# Editing a nanobody against ribosomal protein uL24

The target is the bacterial large ribosomal subunit protein uL24.

Target sequence: MPRFIRTKNVNEHAVKTKVKRGDEVVVLAGKEKGRRGKVVSVDSKTMKCIVEGLNEYKKHVKSQPGGQPGGIITIAMPIHLSNVMVIDKTTGKPTRVGRRWVNDRWLRYAKVSDQLIDSE

Starting nanobody, numbered sequentially along the chain: QVQLQESGGGLVQAGGSLRLSCAASGGSFWLGDMAWFRQAPGKAREFAAGIDKNGDPFDYEDSVKGRFTISRDNAKNTMYLQMNSLKPEDTAVYYCAASQYYIINGIYNPGAYDYWGKGTQVTVSS

Modelled complex:
Amino acid sequence: MPRFIRTKNVNEHAVKTKVKRGDEVVVLAGKEKGRRGKVVSVDSKTMKCIVEGLNEYKKHVKSQPGGQPGGIITIAMPIHLSNVMVIDKTTGKPTRVGRRWVNDRWLRYAKVSDQLIDSE
Amino acid sequence: QVQLQESGGGLVQAGGSLRLSCAASGGSFWLGDMAWFRQAPGKAREFAAGIDKNGDPFDYEDSVKGRFTISRDNAKNTMYLQMNSLKPEDTAVYYCAASQYYIINGIYNPGAYDYWGKGTQVTVSS
């Protein structure tokens, strides 16, 4: 019984993603390919996430009038969800994510191990 | 082009409260960190409060801690600053700022933020 839209839930306007905050992921492409990290945030509208320690850059900032001197700051750019894969914590291997109906709710499971990712 | 618009400023008696809003608009965009900065007469623009994409405040300036509460509603692309127990020292122009990234260090530096509102005046009388 699919239930996809509810107006009472704060997150009902966002498409649920296979990747959630707190997941460990591996990057599949680009300069960070093969690196792993914990997901800090997920934006389901843009299908992007921030991964701790990955996609970090130095940025030069200008002096501000009457304020802080210019310098170098460190930023993390978002990574598109199509470029990451969840790491199954039971096997340590990258995995595709499925959904399984358990106890009246959909929970994510790791296809590589057939084990639930989400807690019951 | 992202545009930020503050509202909710005004004149209030010491001990009073105000709630500032910052609405973001302008096409398709991704906003990461957001912050309120303030500029008192004759002083530099200074960090007041900041909040990450998850809605978790990452810091408050010491003089406002416990009195100001930052929040955001990503569905509405709006950030808020609830200001309670206002003091004359809080009198300033309050600016909304936002970045297109997550700021690992440099959160207090105005140069870290890509987008700025025009500011809203808050005046706290004795």

All structures and outcomes here are computed predictions, and none comes from an experiment.

## Trial 1: Ile103Leu, Gly106Tyr, Asn109Phe, Gly111Tyr

These CDR3 edits make predicted binding much weaker. Both new tyrosines reach target Ile73, but the binder shifts, and its Trp30 loses target Thr46, Ile50 and Pro78. Replacing two glycines with rings may crowd the loop. The start remains the working design.

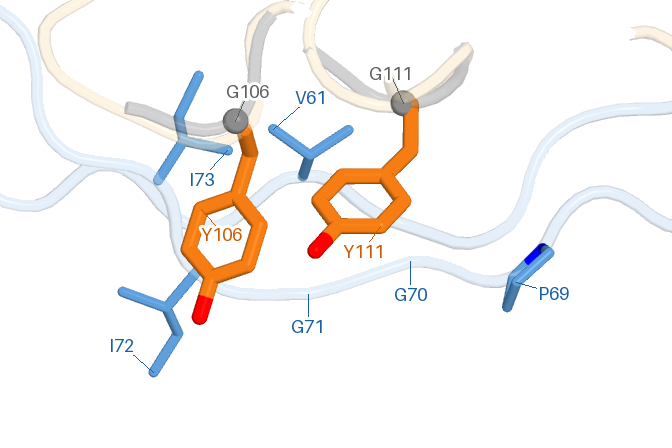
Gly111Tyr and Gly106Tyr near target Val61 and Ile73, with the old binder overlaid on the new pose (old side chains gray, new orange, target blue). Throughout, dashed lines are the polar contacts of just the one model drawn; the text follows the consensus of the predictions, so the two can differ.

## Trial 2: Trp30Phe, Ile104Val, Asn105Ser

Predicted affinity is about the same, and the edits are not kept. In CDR1, Phe30 lacks tryptophan's hydrogen bond to target Asp43 but still covers target Lys48, Ile50 and Pro78. Val104 touches less than isoleucine did, while Ser105 preserves asparagine's hydrogen bonds to target Thr74.

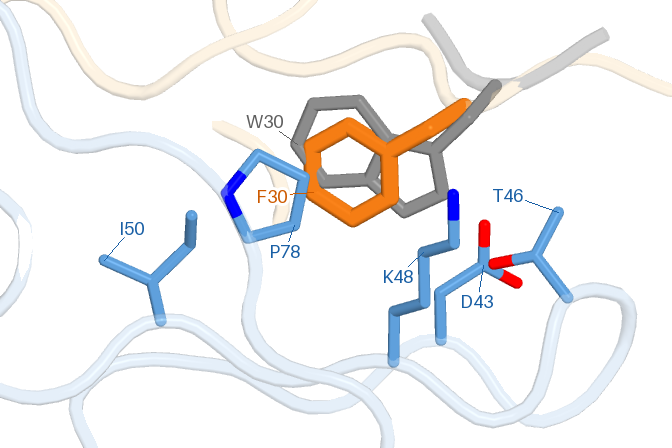
Trp30Phe beside target Asp43, Ile50 and Pro78.

## Trial 3: Lys53Phe, Asn105Ser, Asn109Tyr

This set is predicted to destabilize the complex greatly. Tyr109 leaves target Gln68 for Val61, Pro69 and Gly70. In CDR2, however, Phe53 cannot form lysine's salt bridge to target Asp43, and the binder's Tyr101 loses its hydrogen bond to target Lys59. These losses may outweigh the new contacts.

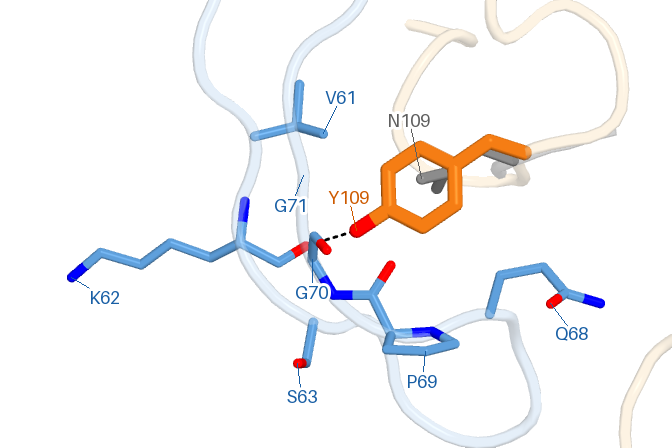
Asn109Tyr beside target Val61, Pro69 and Gly70.

## Trial 4: Asp56Trp, Gln100Met, Tyr101Met, Tyr102Phe

By the model, this variant is far less likely to bind. Trp56 gives up a salt bridge to target Arg21, and Met101 keeps target Ile75 and Met77 but loses Lys59. Phe102 adds contacts with target Arg3 and Ile5, apparently too little to replace the polar links.

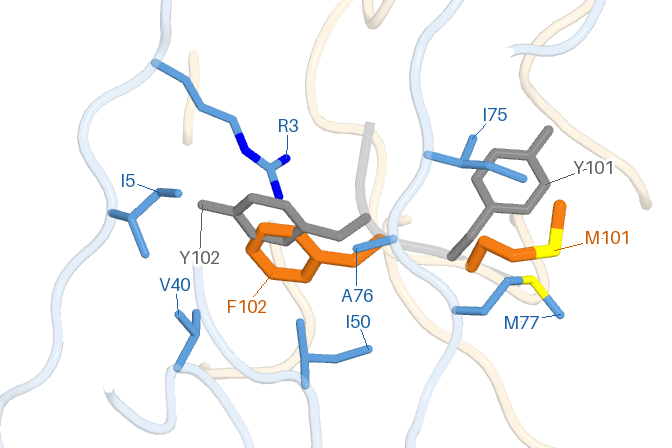
Tyr102Phe and Tyr101Met near target Val40, Ile50, Ile75 and Met77.

## Trial 5: Trp30Phe, Ile104Val, Asn109Tyr

Predicted affinity is much lower. The binder shifts, Phe30 retains only target Asp43 and Ile50, and Tyr109 merely grazes target Ile73. The first two edits were tolerated in trial 2, which points to Tyr109, or the absence of Ser105, as the difficulty.

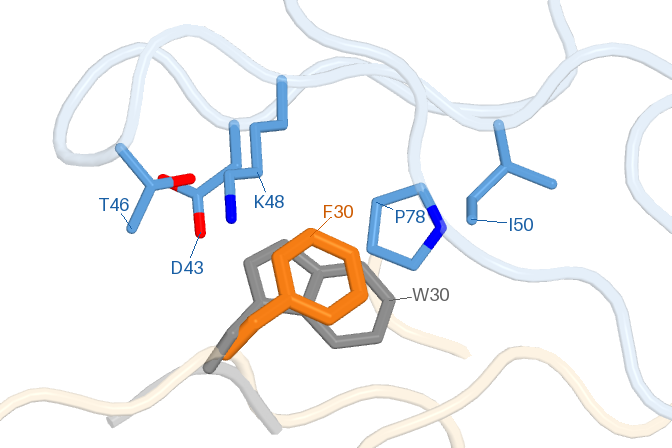
Trp30Phe near target Asp43 and Ile50.

## Trial 6: Asn54Glu, Tyr101Val, Ile103Ala, Gly106Ser

Predicted binding is far weaker, and the model cannot place the binder reliably. Asn54 had hydrogen-bonded to the backbone of target Val40, and Tyr101 to target Lys59. Disturbing both may matter, but there are no trustworthy new contacts to explain the result.

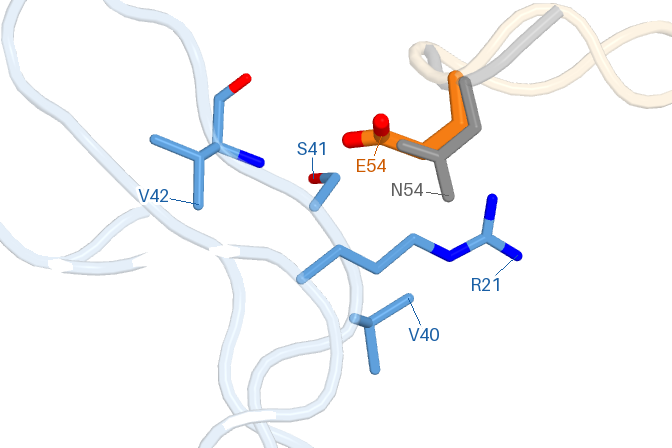
Asn54Glu overlaid on the earlier pose, near target Arg21, Val40 and Ser41.

## Trial 7: Phe29Tyr, Tyr101Gln, Ile104Thr

The model makes this variant much less likely to bind. Gln101 keeps only target Ile75. Thr104 gains a hydrogen bond to target Glu56 but loses isoleucine's nonpolar contacts with target Ile75 and Ala76. The binder shifts, loosening its Trp30 as well.

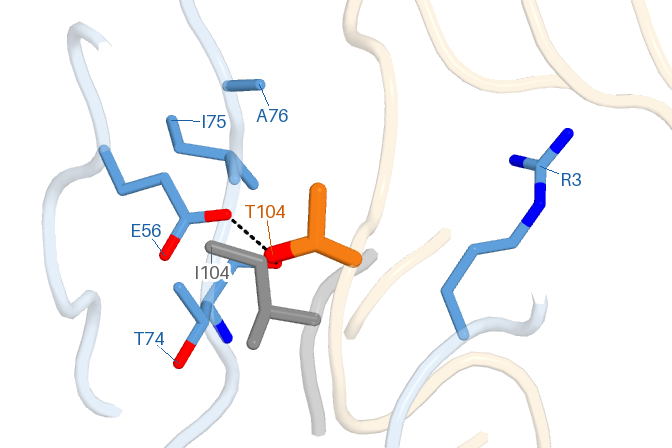
Ile104Thr beside target Glu56, Thr74 and Ile75.

## Trial 8: Tyr101Trp, Asn105Asp, Gly111Asp

Predicted affinity is lower. Trp101 covers the same residues as tyrosine but lacks the hydroxyl that bonded to target Lys59, and the binder's Asp114 loses its salt bridge to that lysine. Asp105 keeps only the backbone-to-backbone bond with target Thr74, plausibly because a carboxylate cannot donate hydrogen bonds.

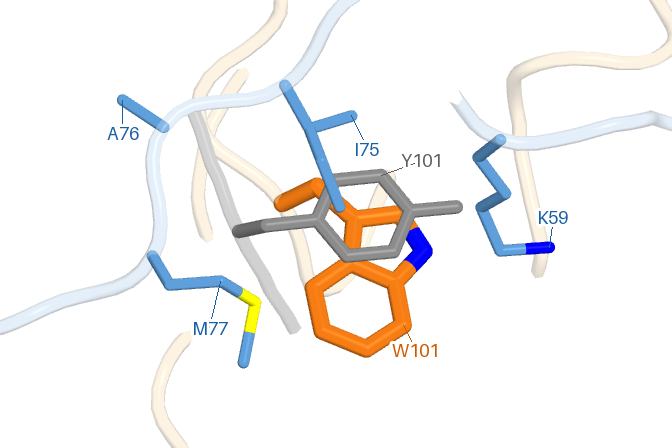
Tyr101Trp beside target Lys59, Ile75 and Met77.

## Trial 9: Trp30Phe, Lys53His, Pro110Ala

Together these are predicted to stabilize the complex, and the variant becomes the working design. His53 trades the salt bridge for hydrogen bonds to target Ser41 and Asp43. Phe30 still covers target Asp43, Ile50 and Pro78, while Ala110 mostly withdraws from target Gln64. Histidine's paired bonds may help, though no edit is isolated.

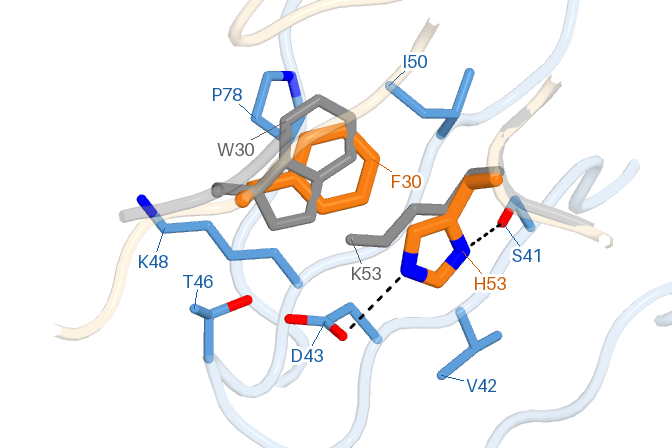
Trp30Phe and Lys53His near target Ser41, Asp43 and Ile50.

## Trial 10: His53Phe, Asn105Ser, Asn109Tyr

Against the new working design, predicted binding is weaker. Phe53 lies along target Ser41, Val42 and Asp43 without histidine's hydrogen bonds. Tyr109 meets target Val61 and Ile73 but loses asparagine's bond to the backbone of target Pro69. The extra nonpolar contact seems not to compensate here.

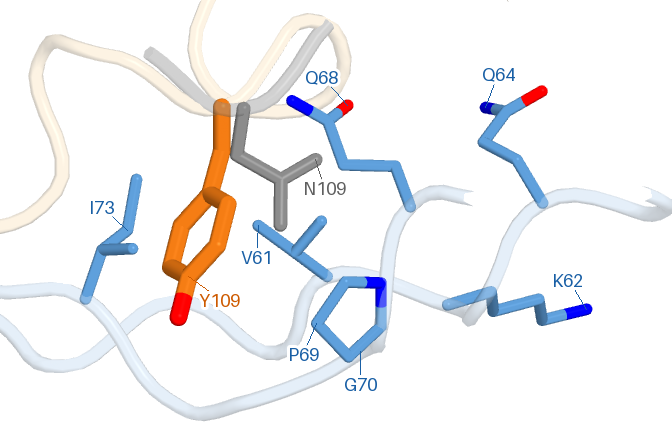
Asn109Tyr near target Val61, Pro69 and Ile73.

## Trial 11: Asn54Asp, Tyr102Gln, Tyr108Phe

Predicted affinity is essentially unchanged, so the working design stays. Asp54 exchanges hydrogen bonds to target Val40 and Ser41 for a salt bridge with target Arg21. Gln102 loses target Val40 but keeps Ile50 and the backbone bond to Ala76, suggesting that a ring is optional there.

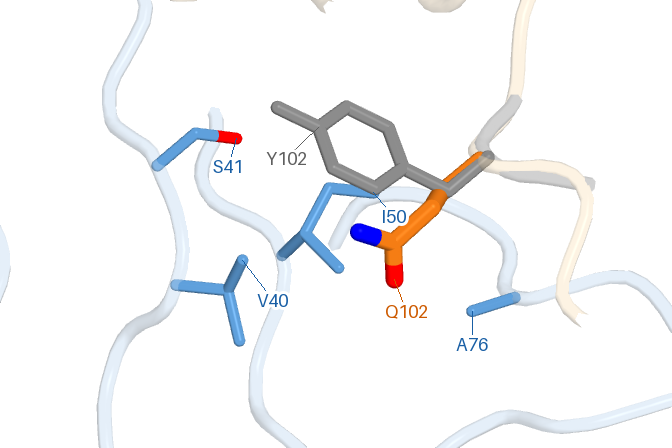
Tyr102Gln near target Val40, Ile50 and Ala76.

## Trial 12: His53Phe, Asn109Tyr, Ala110Glu

This combination is predicted to destabilize the complex. Glu110 gains contacts with target Gln64 and Gln68, but Phe53 and Tyr109 again forfeit hydrogen bonds, which may be the cost shared with trial 10.

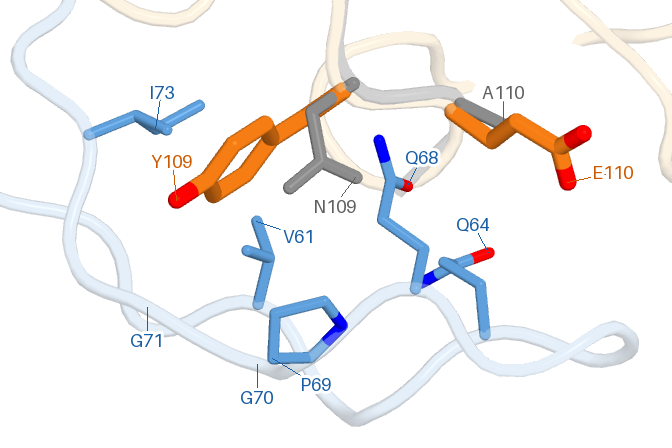
Asn109Tyr and Ala110Glu near target Val61, Gln64, Gln68 and Ile73.

## Trial 13: Phe30Pro, Tyr101Asn, Tyr102His, Asp114Ser

Binding is predicted to be much weaker. Pro30 no longer reaches target Ile50 or Pro78, and Asn101 and Ser114 both abandon target Lys59. With two likely anchors weakened, the binder shifts and its His53 leaves target Asp43.

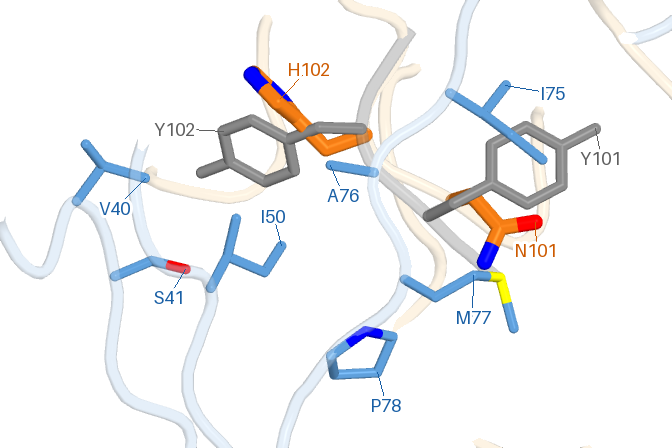
Tyr102His and Tyr101Asn near target Ile50, Ile75 and Ala76.

## Trial 14: Phe30Trp, Asn54Asp, Asn105Lys

Predicted affinity falls sharply. Trp30 adds target Thr46, and Asp54 again pairs with target Arg21. Lys105 touches target Pro2 but loses a hydrogen bond to the backbone of target Thr74. The other two residues have been tolerated before, so the long lysine is a suspect, though the contacts hardly explain so large a drop.

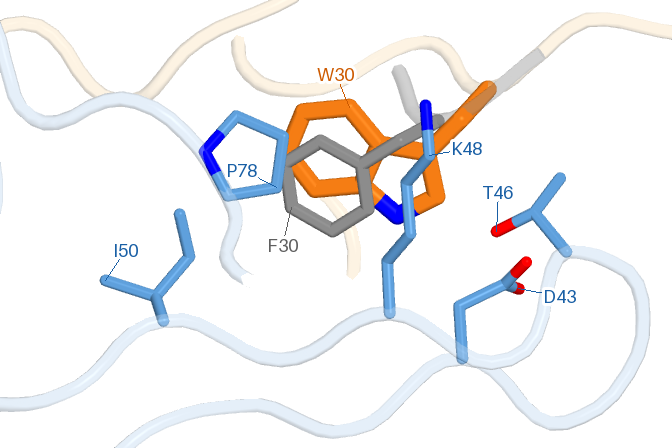
Phe30Trp beside target Thr46, Ile50 and Pro78.

## Trial 15: Phe29His, Tyr102Gln, Ile104Thr, Asp114Trp

This variant is about as likely to bind, by the model, and is not carried forward. Trp114 loses the salt bridge to target Lys59, and Thr104 sheds nonpolar contacts while adding a hydrogen bond to target Thr74. Positions 102 and 104 keep their backbone bonds, which may matter more than their side chains.

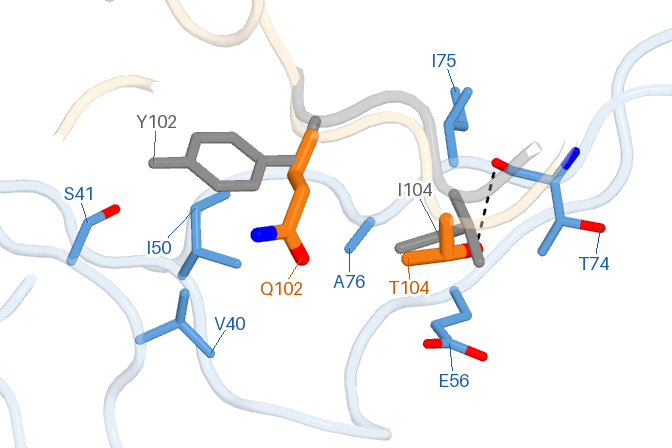
Tyr102Gln and Ile104Thr near target Ile50, Thr74 and Ala76.

## Trial 16: Tyr101Leu, Tyr102Val, Asn105Gln

These edits are predicted to destabilize the complex severely. Leu101 retains target Ile75 and Met77 but cannot hydrogen-bond to Lys59, so nonpolar contact alone appears insufficient. Val102 loses target Val40, Gln105 loses a bond to the backbone of target Thr74, and the binder's His53 detaches from target Asp43.

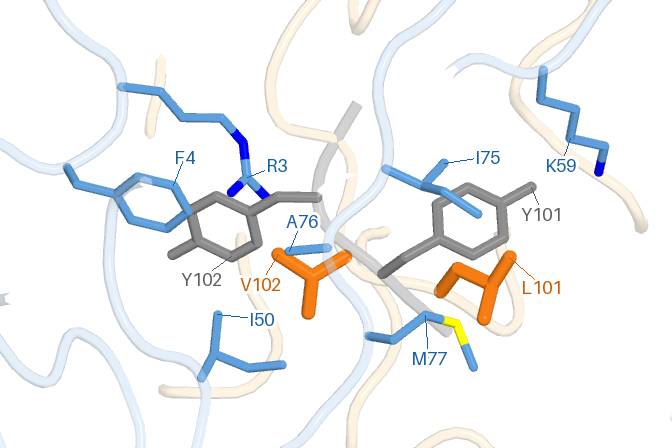
Tyr102Val and Tyr101Leu near target Ile50, Lys59 and Ile75.

## Trial 17: Gly32Pro, His53Phe, Asn105Ser, Asn109Tyr

Predicted binding is stronger, and this becomes the working design. Pro32 touches target Ile50 where glycine made no lasting contact, and the binder's Phe30 extends to target Thr46, Lys48 and Cys49. Phe53 lies along target Ser41 to Asp43, Ser105 bonds to target Thr74, and Tyr109 covers target Val61, Gly71 and Ile73.

Trial 10 differs only in lacking Gly32Pro, so proline turns that predicted loss into a gain. It may stiffen CDR1 in a shape that seats Phe30 better.

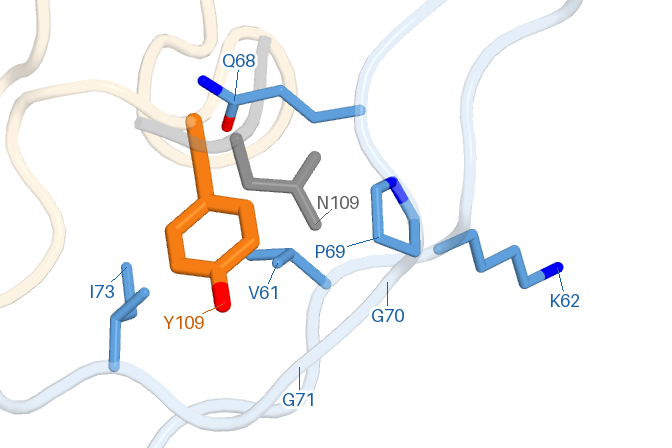
Asn109Tyr beside target Val61, Gly71 and Ile73.

## The final design

The best design comes from trial 17, with much higher predicted affinity than the start and a confidently modelled interface. It carries Trp30Phe, Gly32Pro, Lys53Phe, Asn105Ser, Asn109Tyr and Pro110Ala.

Final sequence: QVQLQESGGGLVQAGGSLRLSCAASGGSFFLPDMAWFRQAPGKAREFAAGIDFNGDPFDYEDSVKGRFTISRDNAKNTMYLQMNSLKPEDTAVYYCAASQYYIISGIYYAGAYDYWGKGTQVTVSS

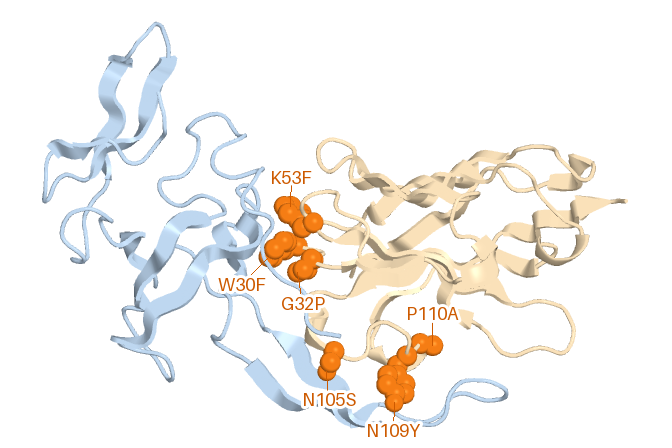
The final complex, with the target pale blue, the binder pale orange and the changed side chains as orange spheres.

## What this target wants from a binder

The predictions favor an aromatic ring at binder position 30 over target Ile50 and Pro78, supported by proline at 32. In CDR2, Asn54 and Asp56 suit the area around target Arg21. Position 53 takes histidine, which bonds to target Ser41 and Asp43. Phe53 and Tyr109 are favored only in the design with Pro32.

In CDR3, the model prefers Tyr101, whose hydroxyl meets target Lys59 while its ring covers target Ile75 and Met77. Every variant replacing it fares worse, though always with other edits. Positions 102, 104 and 105 pair by their backbones with target Ala76 and Thr74. The first two tolerate some variety, while 105 favors a small, neutral hydrogen-bond donor such as serine or asparagine.

The predictions argue against losing the rings at 30 and 101, placing charged or long side chains at 105, and adding bulk at both Gly106 and Gly111, where new contacts come with a shifted pose.